The target was a four-helix bundle copper-binding protein from Chitinophagaceae.

Target sequence: MITVTSHQTQACFEAWINCENLLVNLAEVKNTFSRKFSKIIDECAMICMGTFHAIKSYSPNISNLALLCVGICEECAELCEEQEEERFRECARICRDCSQKISELAYSSNS

Starting minibinder: MTLFEKVEKLFDEIYELQKKLTGATEEEKEEIVEEIKEKMGKVAVLAAEELGGNRPKAIEFKEKFKENNFLFILNQ

Predicted starting complex, target first:
């Protein structure tokens, strides 16, 4: 059984909601951003959501989902950091914080 | 209570309802599913408040949020 802290659970939630919020705001800006950029943000929202649900349901897949979440959060952060707007830099910070906090879940072995 | 705390509490209630589906009759399952949907609606509203009140996009977000979360819960 993997032990998950409240900080790890909250980090997934915050990253999820932030990415969803960013996607809504991108639709308003008359999309000059690439489809690849929007796709990565959407994938980050989805994996953070999935990891949050896995934690709340005590899923045996927490480690596997957390591993994907770390990688996708880092990719999302890298793309966001290329942008000059503060909302993207804030998204990058949130995603890197999530990646850092859930890394123990991703690389933990309870076998 | 923070947004996270309110949402987490609602999800705890939702997962308790999900546990009841295993032993439920078909009629009981329908009632439980409707209660889950109602609570998901509350979660969607709380999450949409982070969007700053952009009504058309908040409505679209709430429906996507509700549907995606419902699918995850049913597939547990």
């Amino acid at each position: 059984m993997i032990t998950v802290t409240s900080h790890q659970t909250q980090a997934c939630f915050e990253a999820w909601i932030n990415c969803e919020n960013l996607l809504v705001n991108l639709a308003e800006v008359k999309n000059t951003f690439s489809r690849k950029f929007s796709k990565i943000i959407d994938e980050c929202a989805m994996i953070c959501m999935g990891t949050f649900h896995a934690i709340k349901s005590y899923s045996p897949n927490i480690s596997n989902l957390a591993l994907l979440c770390v990688g996708i959060c880092e990719e999302c952060a890298e793309l966001c950091e290329e942008q000059e707007e503060e909302r993207f830099r804030e998204c990058a910070r949130i995603c890197r914080d999530c990646s850092q906090k859930i890394s123990e879940l991703a690389y933990s072995s309870n076998s | 209570m923070t947004l996270f705390e309110k949402v987490e509490k609602l999800f705890d209630e939702i997962y308790e309802l999900q546990k009841k589906l295993t032993g439920a009759t078909e009629e009981e399952k329908e009632e439980i599913v409707e209660e889950i949907k109602e609570k998901m609606g509350k979660v969607a509203v709380l999450a949409a408040e982070e969007l700053g009140g952009n009504r058309p996009k908040a409505i679209e977000f709430k429906e996507k949020f509700k549907e995606n979360n419902f699918l995850f819960i049913l597939n547990q």

All structures and outcomes here were predicted by computation, and none was tested experimentally.

## Step 1: Leu3

The binder received tyrosine in place of Leu3, which had rested against target Phe13. Predicted affinity went down, so the starting sequence remained the working design. No reliable pose emerged; the larger ring may have fitted poorly.

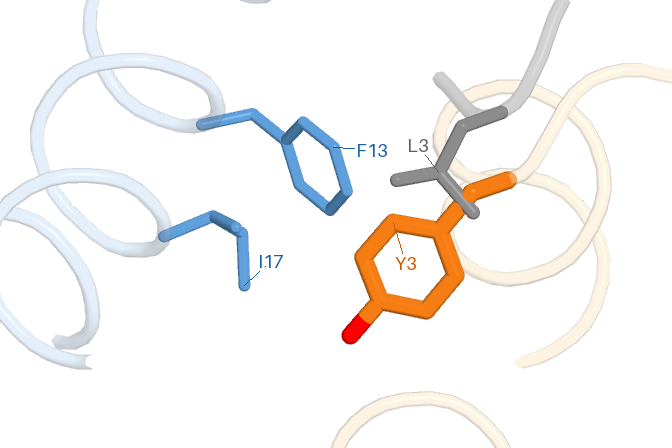
Tyrosine (orange) in place of binder Leu3 (gray), with target Phe13 and Ile17 (blue). Here and below, any dashes link polar atoms that lie close in one sampled model; the text counts only contacts that most of the models share.

## Step 2: Phe4 and Tyr15

Valine went in place of Phe4 and histidine in place of Tyr15. Phe4 had touched target Thr9, Gln10, Phe13 and Phe52, and Tyr15 target Ser57. This binder was predicted to underperform the working design. Its placement was uncertain, and neither substitution could be blamed alone.

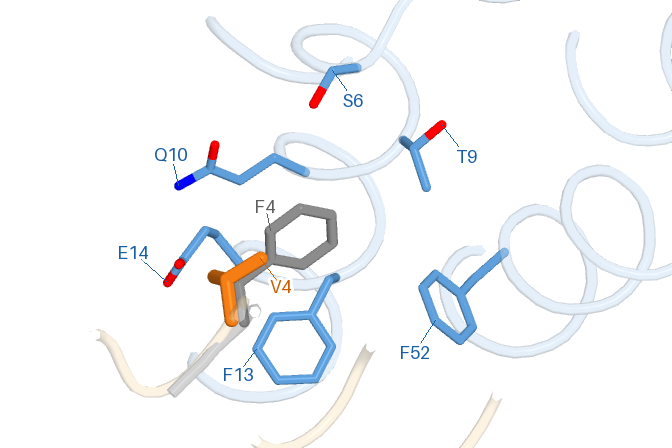
Valine in place of binder Phe4, overlaid on the earlier pose near target Phe13 and Phe52.

## Step 3: Tyr15 and Asn68

This step put leucine in place of Tyr15, beside target Ser57, and arginine in place of Asn68, which had grazed target Met49 from the binder's third helix. The modelled interface was plausibly more stable, and the variant became the working design.

In a shifted pose, Leu15 met target His53, Lys56 and Ser57. Arg68 lay against target Met46 and took over binder Lys64's salt bridges to target Glu20 and Asp42. Its long, positively charged side chain probably suited that acidic pair, though either substitution could have supplied the gain.

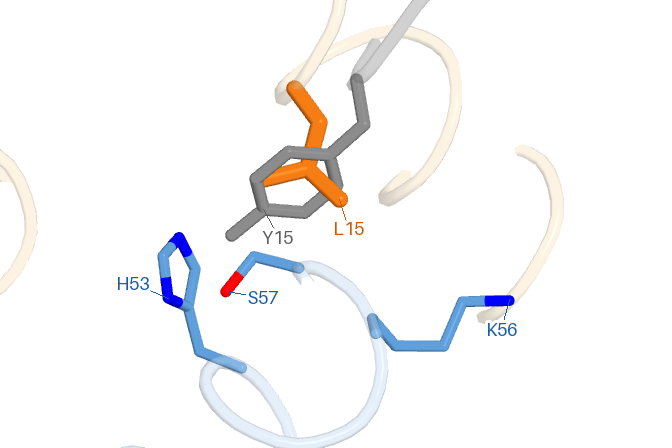
Leucine in place of binder Tyr15, with target His53, Lys56 and Ser57.

## Step 4: Phe4, Asn69 and Leu74

The variant carried glutamine in place of Phe4, phenylalanine in place of Asn69 and asparagine in place of Leu74. Phe4 had covered target Thr9, Gln10 and Phe13, Asn69 had brushed target Met49, and Leu74 had no lasting contact. Built from the working design, it was predicted to be much the weaker binder. No dependable pose explained the loss.

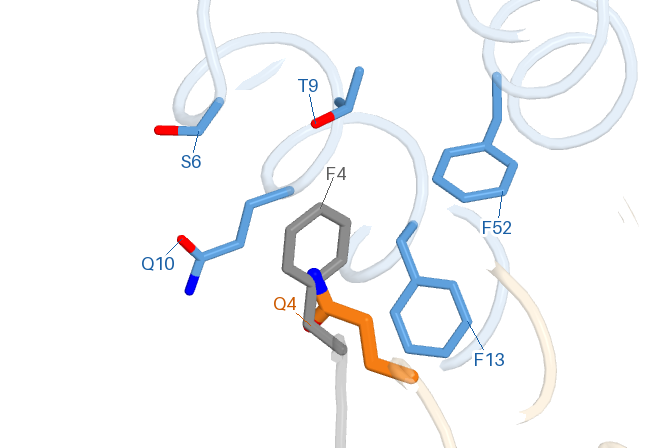
Glutamine in place of binder Phe4, with target Thr9, Gln10 and Phe13.

## Step 5: Phe4

The sole substitution was asparagine in place of Phe4, the first-helix ring against target Thr9, Gln10 and Phe13. Predicted affinity fell sharply. The pose became uncertain, probably because a small polar amide could not replace a broad hydrophobic face.

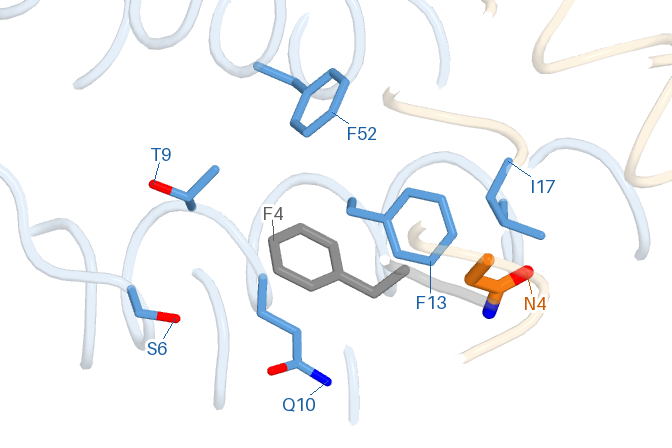
Asparagine in place of binder Phe4, overlaid on the earlier pose near target Gln10 and Phe13.

## Step 6: Gln18

Methionine went in place of Gln18, which had hydrogen-bonded to target His53 from the first helix. This binder was predicted to fall far short of the working design. It found no convincing pose. Methionine hydrogen-bonds poorly, so losing that polar link may have mattered.

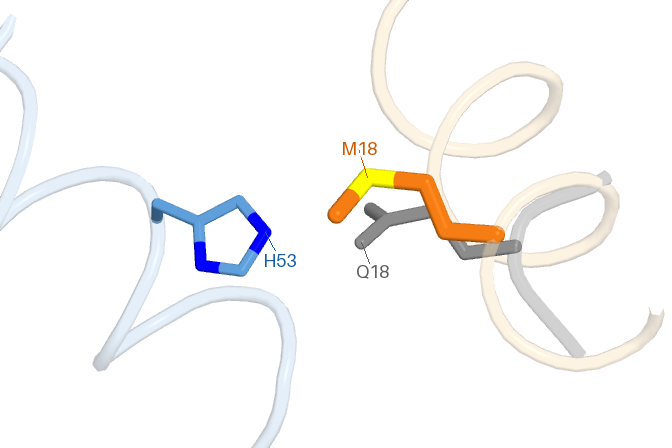
Methionine in place of binder Gln18, overlaid on the earlier pose near target His53.

## Step 7: Leu3, Phe4 and Val7

The first helix took alanine in place of Leu3, aspartate in place of Phe4 and leucine in place of Val7. All three original residues had touched target Phe13. The modelled interface was plausibly far less stable. The pose was unresolved; a charge beside that hydrophobic ring was one possible cause among the three changes.

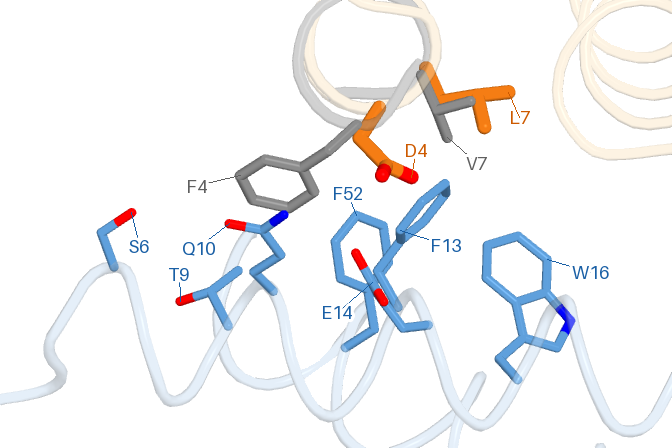
Aspartate and leucine in place of binder Phe4 and Val7, overlaid on the earlier pose near target Phe13.

## Step 8: Phe4 and Lys64

This step combined methionine in place of Phe4, against target Thr9, Gln10 and Phe13, with arginine in place of Lys64, which had scarcely reached target Ala27. Compared with the working design, the variant was computed to be a much weaker binder. It lacked a trustworthy pose, and the two effects could not be separated.

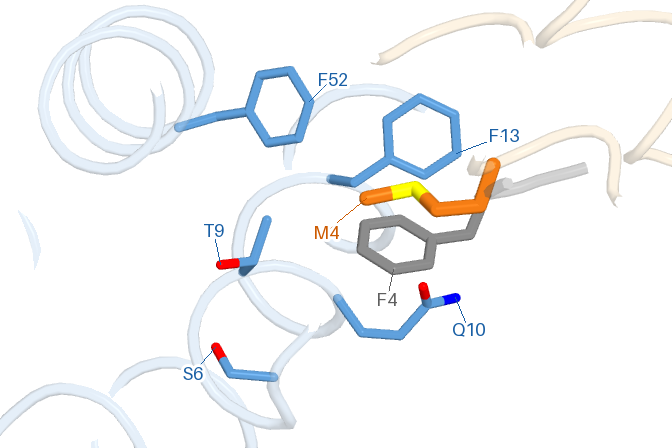
Methionine in place of binder Phe4, with target Thr9, Gln10 and Phe13.

## Step 9: Leu15, Glu50 and Arg55

Tyrosine went in place of Leu15, tyrosine in place of Glu50 and asparagine in place of Arg55. Leu15 had touched target His53, Lys56 and Ser57. Glu50, in the second helix, had skimmed target Ile17, while the loop residue Arg55 had no steady partner. Predicted affinity rose sharply, and all three substitutions entered the working design.

The pose shifted, with Tyr15 against target Ser57 and Tyr58, Tyr50 against target Ile17, and Asn55 just reaching target Val24. Binder Phe4 regained target Phe52. An aromatic ring likely suited the hydrophobic Ile17 better than glutamate had, although its contribution was not isolated.

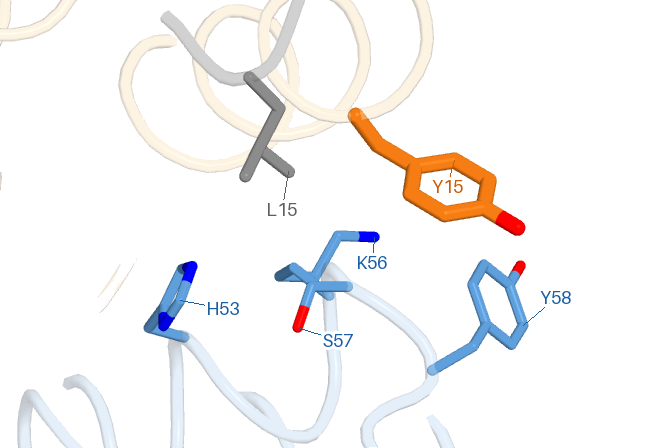
Tyrosine in place of binder Leu15, with target His53, Lys56, Ser57 and Tyr58.

## Step 10: Lys64

Arginine in place of Lys64 was now tried alone; the lysine had only brushed target Asp42. This binder was predicted to outbind the working design, and replaced it.

Arg64 formed salt bridges with target Glu20 and Asp42 and leaned on target Leu23. As the pose shifted, binder Tyr15 gained a hydrogen bond to target His53, while binder Leu3 lost its contacts. Arginine's broad guanidinium group probably spanned the acids better than lysine's amine. This cast suspicion on the methionine in step 8, albeit in a different background.

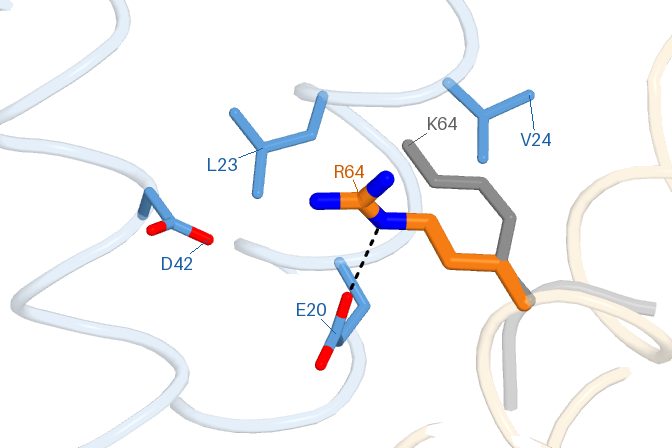
Arginine in place of binder Lys64, with the old binder overlaid on the new pose near target Glu20, Leu23 and Asp42.

## Step 11: Tyr15 and Lys57

Threonine went in place of both Tyr15, which had engaged target His53 and Lys56, and Lys57, a loop residue against target Val24. The modelled interface was plausibly much less stable. No clear pose remained; threonine may have been too short at either site.

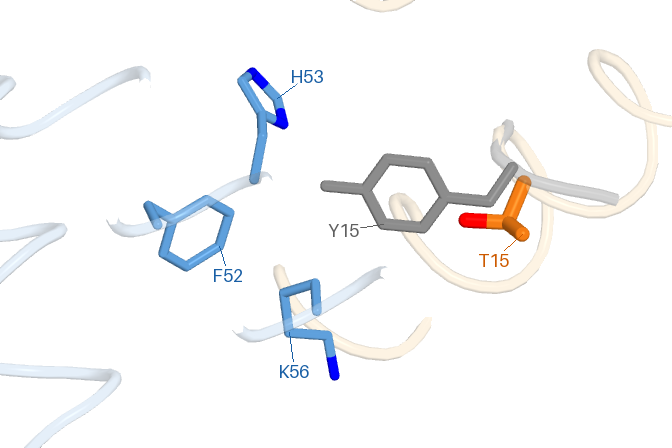
Threonine in place of binder Tyr15, overlaid on the earlier pose near target His53 and Lys56.

## Step 12: Phe11 and Asn69

The substitutions were glutamine in place of Phe11 and aspartate in place of Asn69. Phe11 had sat among target Trp16, Phe52 and His53; Asn69 had touched that tryptophan and hydrogen-bonded to that histidine. Made from the working design, the variant was predicted to be by far the weaker binder. Its pose was unreliable, perhaps through lost aromatic packing, the added charge, or both.

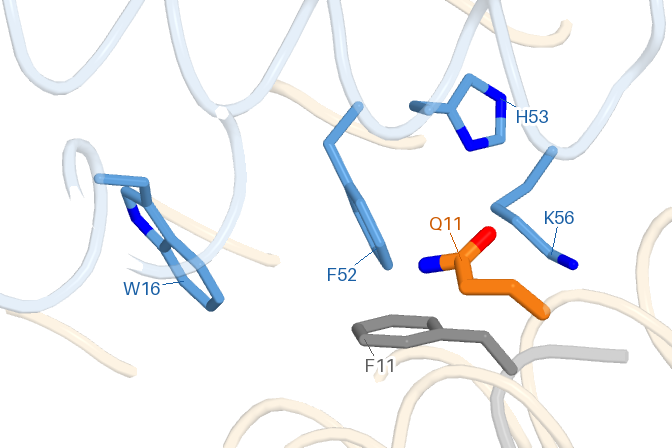
Glutamine in place of binder Phe11, with target Trp16, Phe52 and His53.

## Step 13: Phe4, Tyr50 and Ile73

Arginine went in place of Phe4, and phenylalanine in place of both Tyr50 and Ile73. Phe4 had occupied the patch around target Phe13, Tyr50 had hydrogen-bonded to target Gln10 and Glu14, and Ile73 had touched target His53. Predicted affinity dropped steeply. With no credible pose the cause stayed open, though the loss resembled earlier Phe4 replacements.

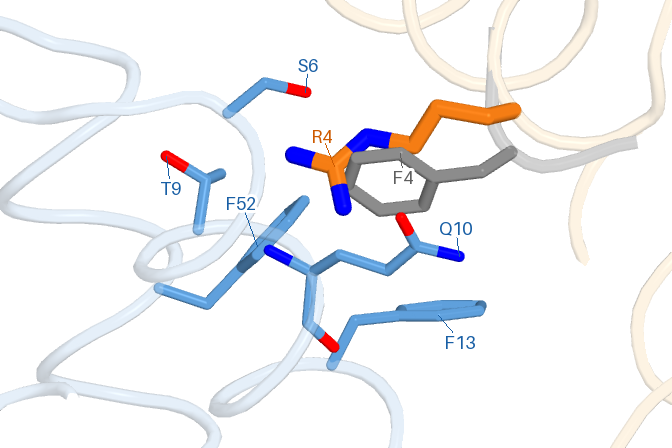
Arginine in place of binder Phe4, overlaid on the earlier pose near target Phe13 and Phe52.

## Step 14: Phe4

Methionine in place of Phe4 was tried alone, removing the ring from target Thr9, Gln10, Phe13 and Phe52. This binder was predicted to trail the working design by a wide margin. It could not be placed reliably, suggesting that a flexible hydrophobic chain was no substitute for the ring.

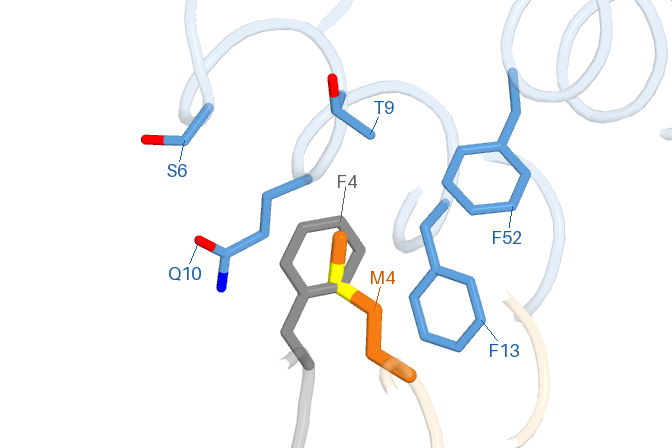
Methionine in place of binder Phe4, with target Phe13 and Phe52.

## Step 15: Phe11

Tyrosine went in place of Phe11, which had nestled against target Trp16, Phe52 and His53. The modelled interface was plausibly far less stable.

Tyr11 kept target Phe52 and His53 but traded Trp16 for Lys56. The pose shifted, and binder Tyr15 lost its hydrogen bond to target His53. The added hydroxyl was probably hard to accommodate in this aromatic cluster.

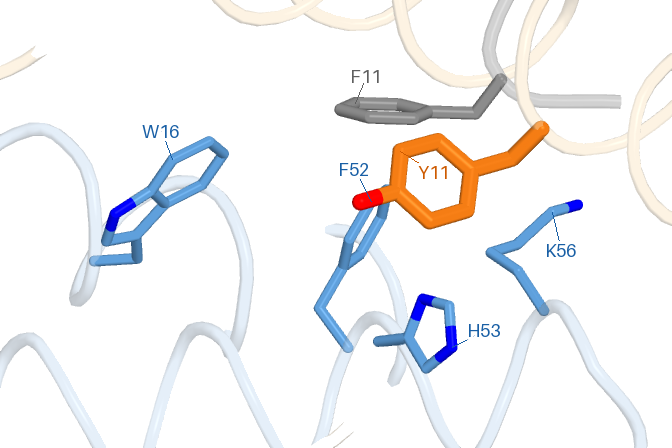
Tyrosine in place of binder Phe11, with target Trp16, Phe52, His53 and Lys56.

## Step 16: Tyr50 and Leu51

The second helix took threonine in place of Tyr50 and methionine in place of Leu51. Tyr50 had contacted target Gln10, Phe13, Glu14 and Ile17, and Leu51 target Ile17, Asn18 and Asn21. Against the working design, this variant was computed to be the weaker binder.

Thr50 hydrogen-bonded to target Asn21, and Met51 lay against target Asn21 and Val24. Neither covered target Ile17, and the new contacts apparently did not repay those lost.

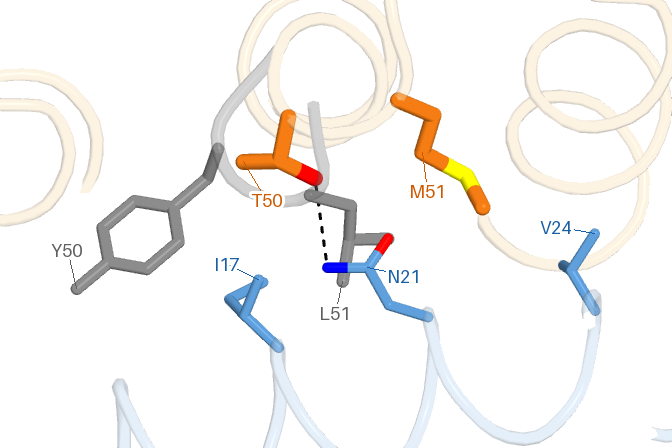
Threonine and methionine in place of binder Tyr50 and Leu51, with the old binder overlaid on the new pose near target Ile17, Asn21 and Val24.

## Step 17: Phe4

Isoleucine went in place of Phe4, which had spanned target Thr9, Gln10, Phe13 and Phe52. Predicted affinity fell a long way. Ile4 kept only target Gln10 and Phe13, so the shorter, branched chain seemed unable to fill the site.

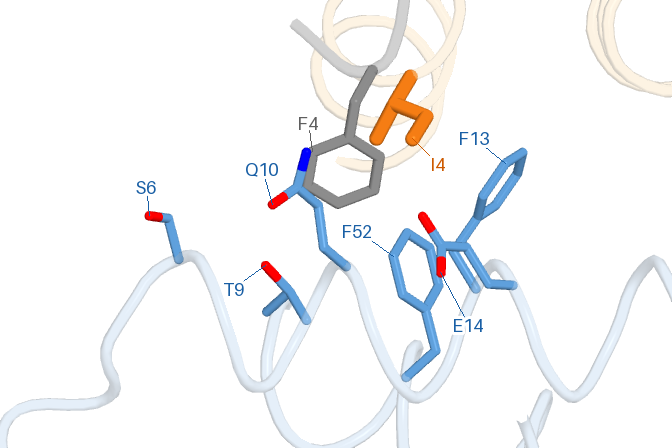
Isoleucine in place of binder Phe4, with target Thr9, Gln10, Phe13 and Phe52.

## What the predictions favored

The best design carried steps 3, 9 and 10 forward and was predicted to bind far better than the start. With Tyr15 restored, its net changes were Tyr50, Asn55, Arg64 and Arg68.

Final sequence: MTLFEKVEKLFDEIYELQKKLTGATEEEKEEIVEEIKEKMGKVAVLAAEYLGGNNPKAIEFKERFKERNFLFILNQ

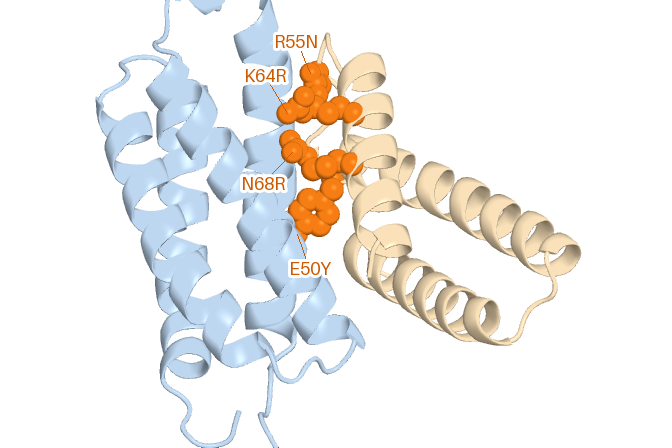
The final complex, with the target pale blue, the binder pale orange and side chains differing from the start as orange spheres.

The predictions favored phenylalanine at binder positions 4 and 11, facing the target's aromatic Phe13, Trp16, Phe52 and His53. They also favored arginine at binder positions 64 and 68, opposite target Glu20 and Asp42, although only Arg64 was tested alone.

With less direct support, they favored tyrosines able both to pack and to hydrogen-bond: binder Tyr15 at target His53, and binder Tyr50 across target Gln10, Phe13, Glu14 and Ile17. Binder Glu8 and Asp12 paired with target Lys56 but were never varied.

The clearest things to avoid were replacing binder Phe4, even with hydrophobic methionine or isoleucine, and adding a hydroxyl to binder Phe11. Methionine in place of binder Gln18 was also strongly disfavored, though that glutamine made no steady contact in the final model.